# Antibody Fv design against a DUF2007 domain-containing protein from Gammaproteobacteria

Target (residues unprefixed): MKPVYHPQNTIEAHLIRGMLAQQGIECVIQGEYLQGGLGELPMAGTLAVLVSENTFDSAREIIASYEQSLLA

Starting Fv (heavy chain H:, light chain L:, each numbered sequentially): VH: QVQLVESGPALVKPTQTLTLTCSFSGFSLSTSGYLVSWIRQPPGKALEWLALIHALFITDYSSSLKTRLTISKDTSKSQVVLTMTNMDPVDTATYYCARMDLRLSDDEEGSTLWGRGTLVTVSS VL: QPVLTQPPSASGTPGQRVTISCSGSSSNDRINDVSWYQQVPGTAPKLLIYGNNNRPSGVPDRFSGSKSATSASLAISGLQSEDEADYYCAAFDVSPYLATVFGGGTKLTVL

Folding the sequences together gives this model.
Amino acid sequence: MKPVYHPQNTIEAHLIRGMLAQQGIECVIQGEYLQGGLGELPMAGTLAVLVSENTFDSAREIIASYEQSLLA
Amino acid sequence: QVQLVESGPALVKPTQTLTLTCSFSGFSLSTSGYLVSWIRQPPGKALEWLALIHALFITDYSSSLKTRLTISKDTSKSQVVLTMTNMDPVDTATYYCARMDLRLSDDEEGSTLWGRGTLVTVSS
Amino acid sequence: QPVLTQPPSASGTPGQRVTISCSGSSSNDRINDVSWYQQVPGTAPKLLIYGNNNRPSGVPDRFSGSKSATSASLAISGLQSEDEADYYCAAFDVSPYLATVFGGGTKLTVL
């Protein structure tokens, strides 16, 4: 599993998951439950979308298209 | 400045199809930065989310109403359209569209901005 | 569809601190990216809190949000008469979609 994108929040994370799923690419969102729990770890807000090595290049292409469409 | 305005019929008869339009200005759905959602509120009752649309790839619907809803966009007209079939008197509500900033960044009006709403009454 | 539960009402006197809870119906239905909305009667809802605990520009710092794994809380300190309104929590249901779920709302009365 390799990180393909670092979303700013869980909404963006799940949008990316949906975009990848439409192309048959499965992913894992790492760090999601740390966003709401301020418990013992002050590292809240570090999210990553992970895909398999076999799908990394395809996933990066989709995400690059998304990134180019943002007003940034 | 960002604005969203809902428009559609004020009165619909049972079994008819409702079509609502969200007309917006001050942002574009030709970019991937925003979502538009539809939410309704029956008089004196709670908010109920209906559907969302994103500029590029994603639509999603309330699971309980999914078979009755279709959301679409017309980027050239700066509009989002919601269609709801087989209307019933229990569907009487104020219908809102709202824009969400996908990045949830702070701005003067916040990361989520609502239209004023439009009341739709379903009565025979 | 997941249910977010809020108390139907809450009350306080001017200057006091009031909290409004928002909880999921199942331990497996984690709530995440919680937002809070204020609705003055006759108006559209207004965003108070997003991303569990962030305030948009223009929202007074006496409004604050917090969250655990399955619940969230809105706190209002220094309660004022204009805080009398309905308050809604919202969260995303991420299985399998990016659906929004609203709580049932809490009517806050300022005594």
């Amino acid at each position: 599993m390799k990180p393909v994108y670092h979303p700013q929040n869980t909404i963006e994370a799940h949008l990316i998951r949906g975009m990848l799923a439409q192309q048959g690419i499965e992913c894992v969102i790492q760090g999601e439950y740390l966003q709401g729990g301020l418990g013992e770890l002050p590292m809240a807000g570090t999210l990553a979308v992970l895909v398999s090595e076999n799908t990394f290049d395809s996933a990066r292409e989709i995400i690059a298209s998304y990134e180019q469409s943002l007003l940034a | 400045q960002v604005q969203l305005v809902e428009s559609g019929p004020a009165l619909v008869k049972p079994t008819q199809t409702l079509t609502l339009t969200c007309s917006f200005s001050g942002f574009s759905l030709s970019t991937s930065g925003y979502l538009v959602s539809w939410i309704r509120q029956p008089p004196g009752k709670a908010l109920e989310w209906l559907a969302l649309i994103h500029a590029l790839f994603i639509t999603d619907y309330s699971s309980s109403l999914k078979t009755r809803l279709t959301i679409s966009k017309d980027t050239s007209k700066s509009q989002v359209v919601l269609t709801m079939t087989n209307m019933d008197p229990v569907d009487t509500a104020t219908y809102y569209c709202a824009r969400m900033d996908l990045r949830l960044s702070d701005d003067e009006e916040g990361s989520t901005l609502w239209g004023r709403g439009t009341l739709v009454t379903v009565s025979s | 569809q997941p249910v977010l539960t809020q108390p139907p009402s809450a009350s306080g006197t001017p200057g006091q601190r009031v909290t409004i809870s928002c909880s999921g119906s199942s331990s497996n239905d984690r709530i995440n990216d919680v937002s809070w909305y204020q609705q003055v009667p006759g108006t559209a809802p207004k965003l108070l809190i997003y991303g569990n605990n962030n305030r948009p520009s223009g929202v007074p710092d006496r409004f604050s949000g917090s969250k655990s794994a399955t619940s969230a809380s809105l706190a209002i300190s220094g309660l004022q008469s204009e805080d009398e309104a309905d308050y809604y929590c919202a969260a995303f249901d991420v299985s399998p979609y990016l659906a929004t779920v609203f709580g049932g709302g809490t009517k806050l009365t300022v005594l």

All structures and outcomes here come from computational prediction, and none has been measured.

## H:Ser32Gly and H:Leu102Ile

This variant outperforms the starting design in silico and becomes the parent sequence. In CDR-H1, H:Gly32 gives up serine's contacts with Tyr66 and Leu70 but forms a backbone-to-backbone hydrogen bond with Ser69. In CDR-H3, H:Ile102 keeps the backbone bond to Asn9 and the packing on Leu15, and also reaches Glu12. Either edit could supply the gain.

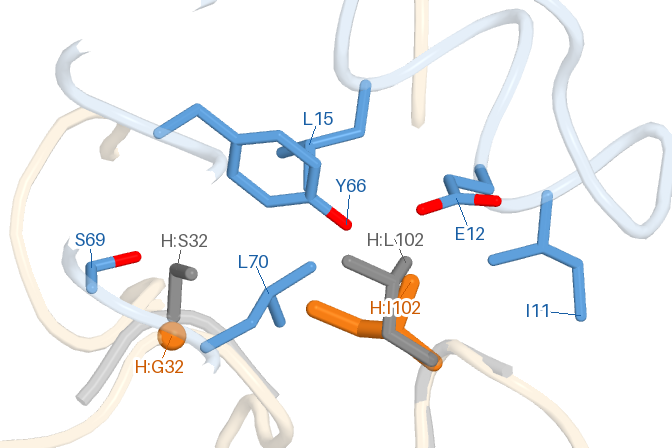
H:Leu102Ile and H:Ser32Gly with target Ile11, Glu12, Leu15, Tyr66, Ser69 and Leu70; old side chains are gray, new ones orange and target residues blue. In every panel, a dashed line is a polar contact in that particular model; some don't hold up in repeat predictions, and the text doesn't count them.

## H:Thr31Val, L:Val94Met and L:Tyr97Phe

Predicted affinity is essentially unchanged, so the parent sequence stays. H:Val31 touches Ala72 as threonine does. In CDR-L3, L:Met94 extends from His14 to Thr10 and Ile11 but loses the backbone bond to Arg17, while L:Phe97 adds Leu15 to its Gly18 contact. The extra packing may merely offset the lost bond.

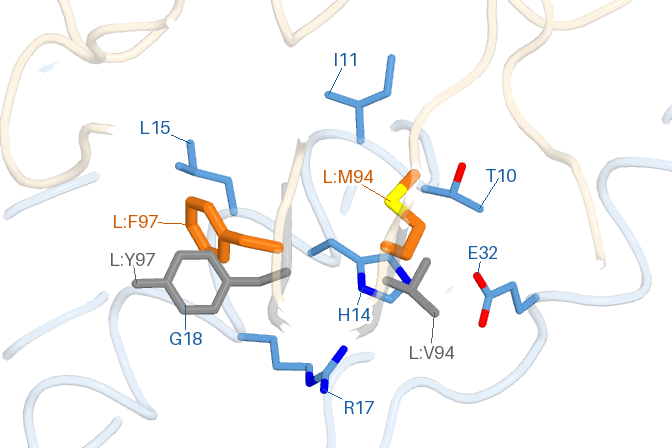
L:Val94Met and L:Tyr97Phe with target Thr10, Ile11, His14, Leu15, Arg17, Gly18 and Glu32.

## H:Gly33Arg and L:Arg30Ile

The pair is predicted to boost binding and is carried forward. H:Arg33 only grazes Leu70, like the glycine, and L:Ile30 in CDR-L1 rests against Tyr33, like the arginine. Nearby, H:Thr31 gains a hydrogen bond to the Ser69 backbone. The edited residues' own contacts do not explain the gain.

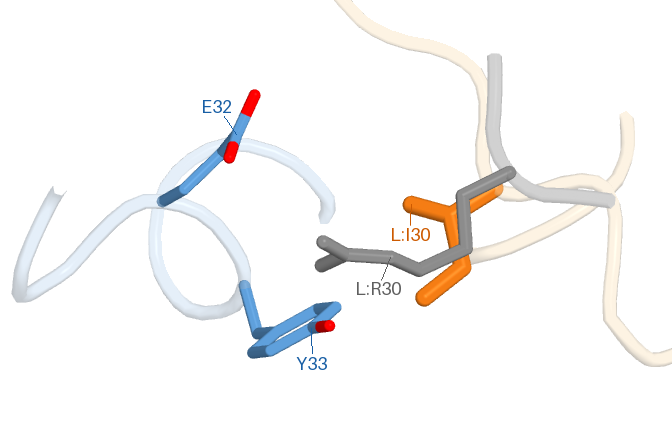
L:Arg30Ile with target Glu32 and Tyr33.

## H:Thr31Ala, H:Ile102Asp and H:Arg103His

Predicted affinity decreases sharply, and the variant is discarded. It cannot be placed reliably on the target, so only the parent sequence offers clues. There, H:Thr31 bonds to Ser69, H:Ile102 lies against Ile11 and Leu15, and H:Arg103 bonds to Gln8 and forms a salt bridge with Glu12. Aspartate would bring negative charge to a hydrophobic patch beside Glu12, and the shorter, mostly neutral histidine would probably lose the bridge.

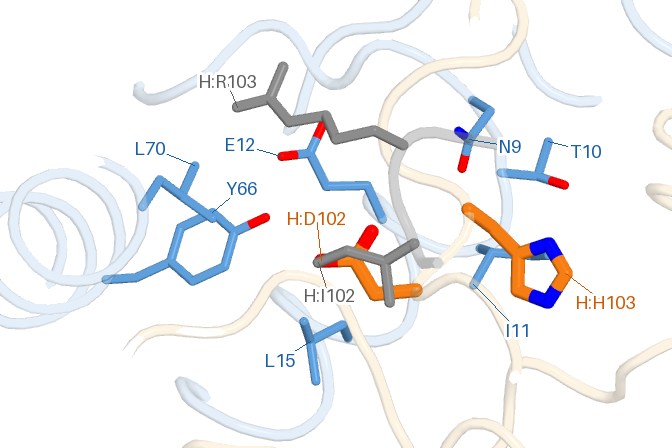
H:Arg103His and H:Ile102Asp, laid onto the parent sequence's pose, with target Asn9, Thr10, Ile11, Glu12, Leu15, Tyr66 and Leu70.

## H:Gly32Gln and L:Pro96Gln

This combination underperforms in silico and is dropped. H:Gln32 keeps the backbone bond to Ser69 and adds packing on Met19, Tyr66 and Ser69. However, L:Gln96 makes no lasting contact, both L:94 and L:96 lose their backbone bonds to Arg17, and L:Asp33 leaves Ile11. Proline's rigidity may hold CDR-L3 in shape, though its role is not isolated.

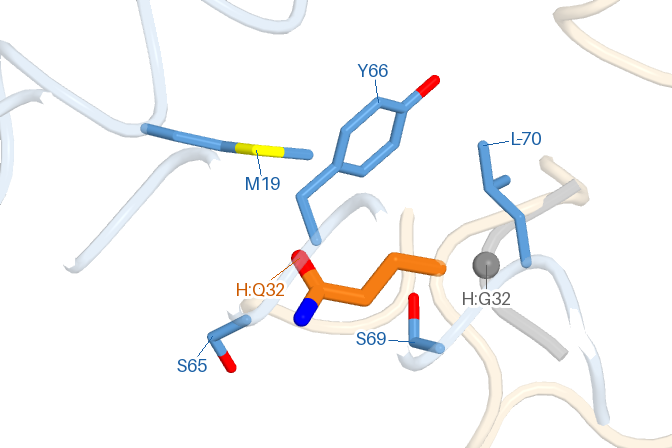
H:Gly32Gln with target Met19, Ser65, Tyr66, Ser69 and Leu70.

## H:Thr31Leu and L:Val94Gln

These edits are predicted to be harmless but bring no gain, and neither is kept. H:Leu31 lacks threonine's hydroxyl and loses the Ser69 bond. L:Gln94 trades packing on His14 and a backbone bond to Arg17 for a backbone bond to His14. L:Pro96 also releases Arg17, so losing those bonds alone may not explain the previous variant's decline.

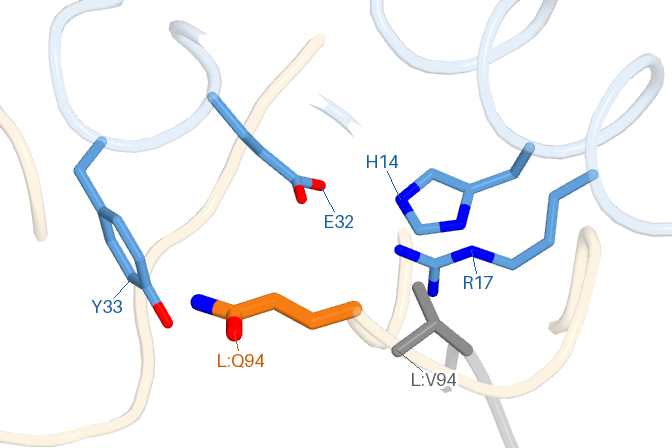
L:Val94Gln with target His14, Arg17, Glu32 and Tyr33.

## H:Gly32Ser and L:Asn54Val

Predicted affinity is lower, and the parent sequence stands. The restored H:Ser32 packs against Tyr66, Ser69 and Leu70 and adds a side-chain bond to Ser69, while L:Asp33 loses a bond to the Ile11 backbone. L:54, in CDR-L2, stays clear of the target throughout. This suggests that glycine suits H:32 despite making fewer contacts, perhaps through its backbone freedom.

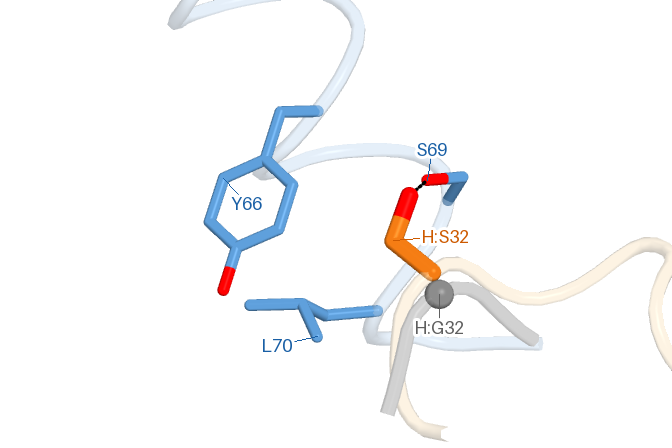
H:Gly32Ser with target Tyr66, Ser69 and Leu70.

## H:Thr31Ser and H:Phe57Asp

The variant performs like the parent sequence in silico and is not adopted. H:Ser31 loses the Ser69 bond and only brushes the target. In CDR-H2, H:Asp57 forms a backbone bond to Gln22, which phenylalanine hardly touches. The aromatic ring appears dispensable.

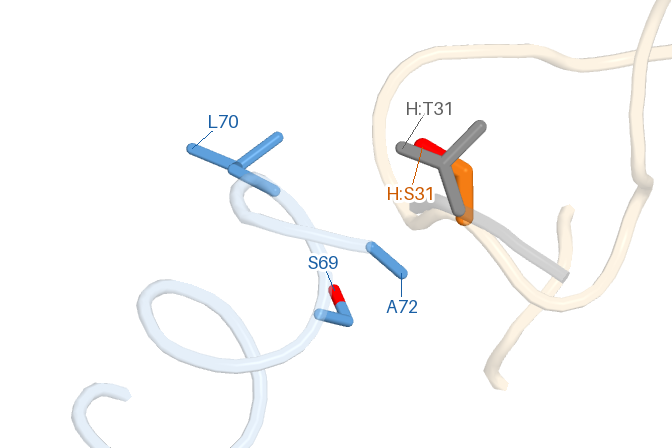
H:Thr31Ser with target Ser69, Leu70 and Ala72.

## H:Thr31Asn and H:Glu108His

Predicted affinity increases, and both edits enter the parent sequence. H:Asn31 exchanges the Ser69 bond for packing on Leu70 and a hydrogen bond to the Ala72 backbone, plausibly because its amide reaches farther than a hydroxyl. H:108 in CDR-H3 has no stable contact either way, although removing its negative charge could help near this acidic target.

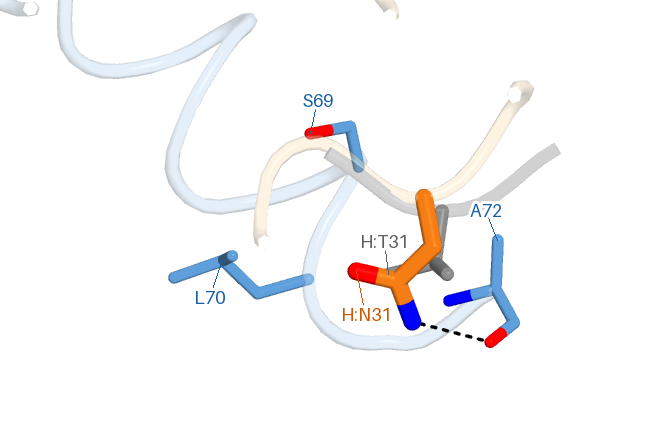
H:Thr31Asn with target Ser69, Leu70 and Ala72.

## H:Ile102Leu and L:Asp33Asn

Together these are predicted to diminish binding, so they are set aside. H:Leu102 retains Asn9, Ile11 and Leu15 but loses Glu12 and Tyr66, and H:Phe57 loses a backbone bond to Gln22. L:Asn33 preserves aspartate's bond to Thr10 and packing on Ile11. Isoleucine's branching probably fits better, although the lost charge at L:33 may also matter.

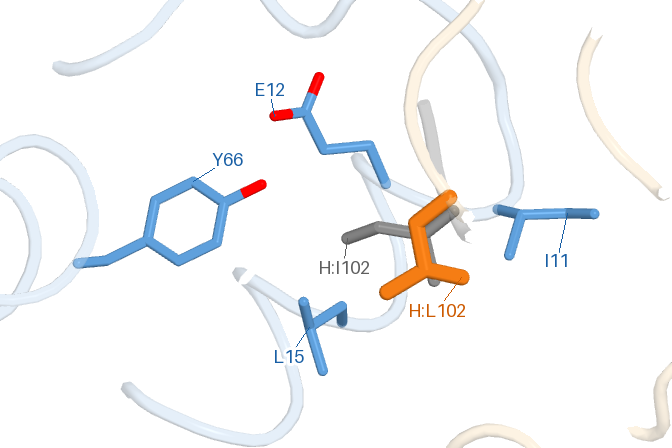
H:Ile102Leu with target Ile11, Glu12, Leu15 and Tyr66.

## H:Leu104Met and L:Asp33Glu

Predicted affinity holds level, and the parent sequence is retained. H:Met104 in CDR-H3 packs against Ile11, which leucine only skims. The longer L:Glu33 leaves Ile11 and bonds to both the side chain and backbone of Thr10. Either acid seems able to engage this threonine.

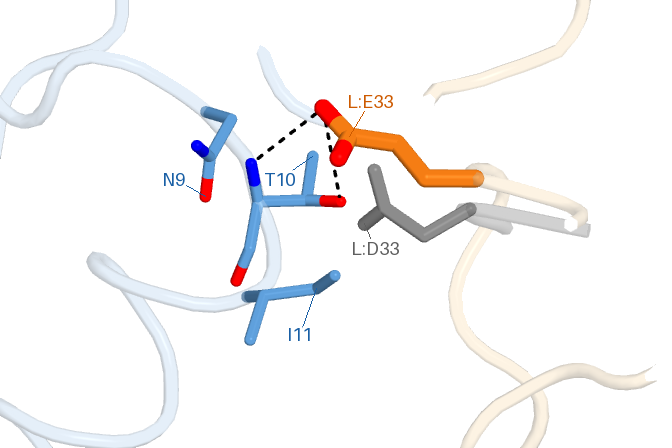
L:Asp33Glu with target Asn9, Thr10 and Ile11.

## H:Leu56Met, H:Phe57Asp and H:Ile58Val

This CDR-H2 set is predicted to be helpful and becomes the parent sequence. H:Met56 keeps Tyr66 and swaps Ser69 for Met19 and Ser65. The smaller H:Val58 still covers Leu15, Gly18 and Met19, and takes over the backbone bond to Gln22 from H:57. H:His54 gains Tyr66. Flexible methionine and compact valine may seat the loop better against the two helices, since H:Phe57Asp brings no gain in its earlier pairing.

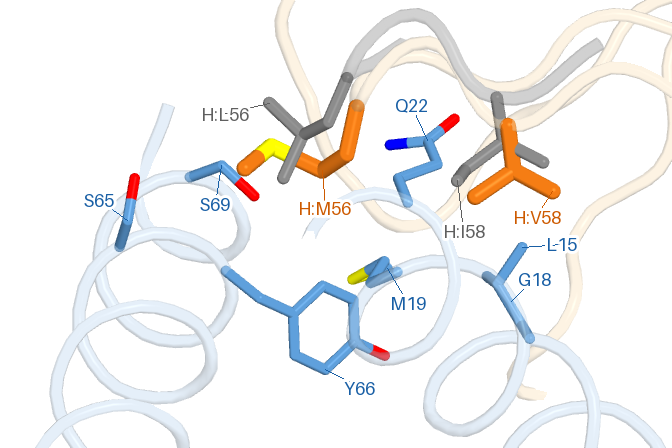
H:Ile58Val and H:Leu56Met with target Leu15, Gly18, Met19, Gln22, Ser65, Tyr66 and Ser69.

## H:Thr112Gly and L:Ile30Gly

The effect is predicted to be neutral, and neither glycine is kept. H:112 in CDR-H3 and L:30 both lack persistent target contacts before and after. The isoleucine introduced earlier therefore seems unnecessary in this background.

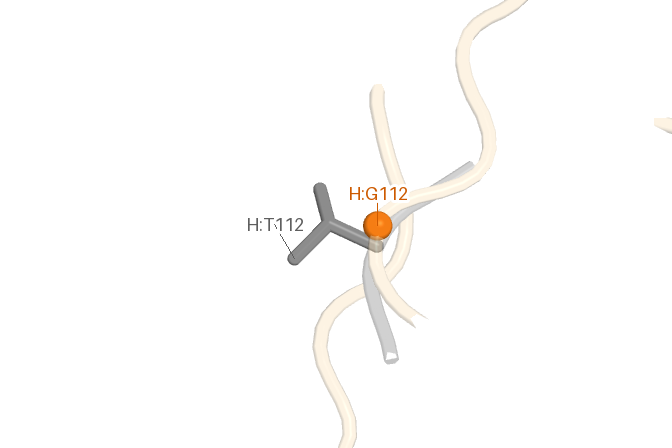
H:Thr112Gly, with no target residue near enough to draw.

## H:Asp107Ser and H:Glu109Gly

Predicted affinity stays about the same, as does the parent sequence. Neither CDR-H3 position engages the target with either residue. Removing negative charge here apparently offers little, which weakens a simple charge explanation for H:Glu108His.

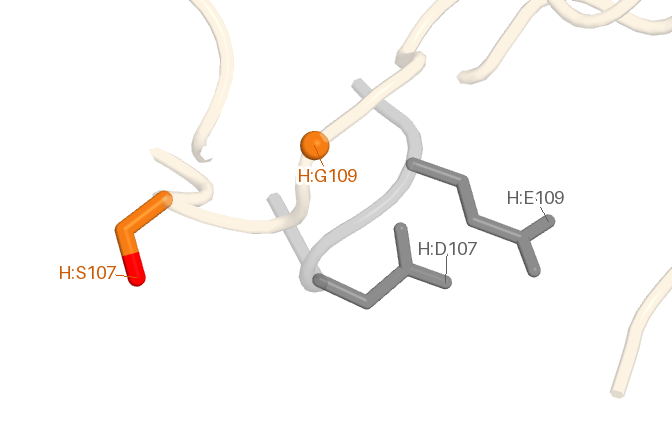
H:Asp107Ser and H:Glu109Gly, with the old binder laid onto the new pose and no target residue near enough to draw.

## H:His54Ile, H:Asp57Glu and H:Ile102Gln

The trio is predicted to be harmful and is dropped. H:Ile54 keeps Leu15 but loses Tyr66. H:Glu57 gains a backbone bond to Gln22, while H:Val58 loses that bond and its Leu15 contact. H:Gln102 keeps isoleucine's contacts and adds a hydrogen bond to Tyr66. Burying its polar amide beside Ile11 and Leu15 may be costly, as may the loosened CDR-H2.

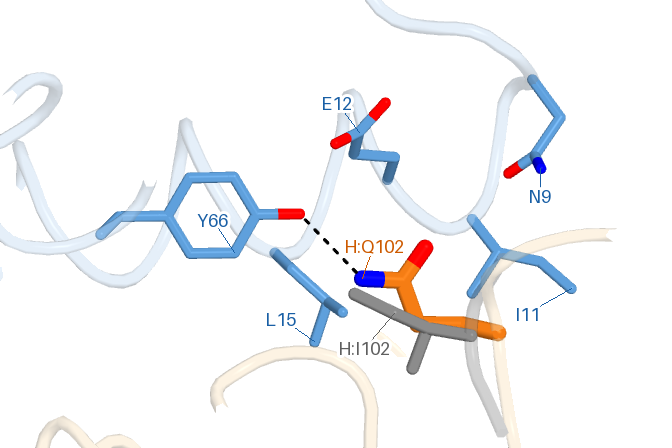
H:Ile102Gln with target Asn9, Ile11, Glu12, Leu15 and Tyr66.

## H:Asp107Ser and L:Phe92Trp

This variant matches the parent sequence in silico and does not replace it. H:Ser107 again stays off the target. L:Trp92 in CDR-L3 packs against Ile11 just as phenylalanine does, so the larger ring seems tolerated without finding new partners.

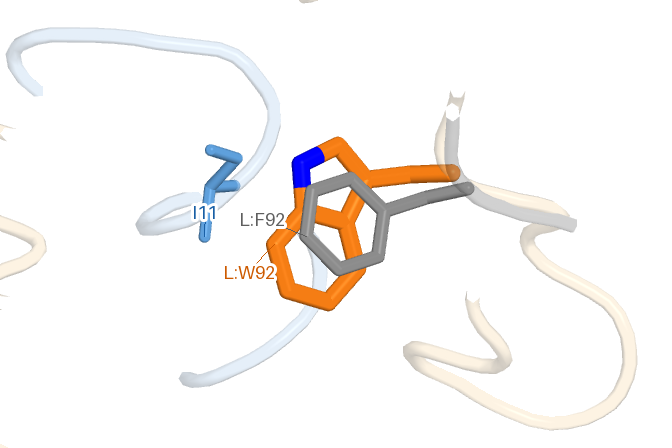
L:Phe92Trp with target Ile11.

## Final design

The best design is the H:Leu56Met, H:Phe57Asp and H:Ile58Val variant, which also carries H:Thr31Asn, H:Ser32Gly, H:Gly33Arg, H:Leu102Ile, H:Glu108His and L:Arg30Ile. Its predicted affinity is far higher than the starting design's, and its interface is confidently modelled.

Final sequence: VH: QVQLVESGPALVKPTQTLTLTCSFSGFSLSNGRYLVSWIRQPPGKALEWLALIHAMDVTDYSSSLKTRLTISKDTSKSQVVLTMTNMDPVDTATYYCARMDIRLSDDHEGSTLWGRGTLVTVSS VL: QPVLTQPPSASGTPGQRVTISCSGSSSNDIINDVSWYQQVPGTAPKLLIYGNNNRPSGVPDRFSGSKSATSASLAISGLQSEDEADYYCAAFDVSPYLATVFGGGTKLTVL

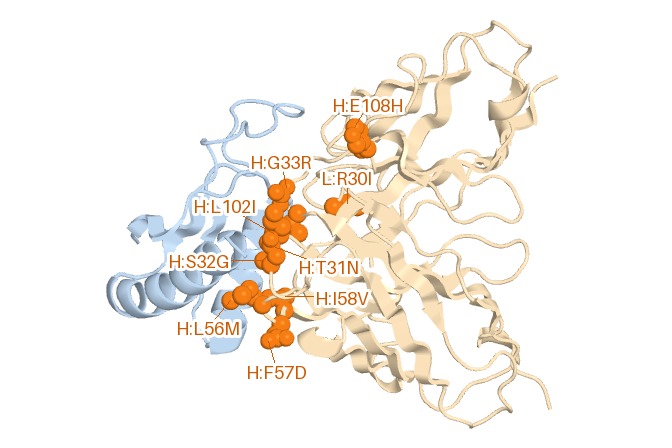
The final complex, with the target pale blue, the binder pale orange and side chains that differ from the start as orange spheres.

## What the predictions favor

The predictions favor hydrophobic cover over the target's Ile11, Leu15 and Met19, supplied by H:Met56, H:Val58, H:Met100, H:Ile102, L:Phe92 and L:Leu98, with H:His54 against Leu15 and Tyr66. Around that core, they favor positive H:Arg103 opposite Glu12, an acid at L:33 for Thr10, and glycine at H:32 beside an asparagine that reaches Ala72. L:Pro96 is worth preserving near Arg17.

Variants with polar residues or leucine at H:102, side chains at H:32, or glutamine at L:96 fare worse in silico. Every variant combines edits, so these preferences remain inferences, and extra contacts alone do not reliably raise predicted affinity.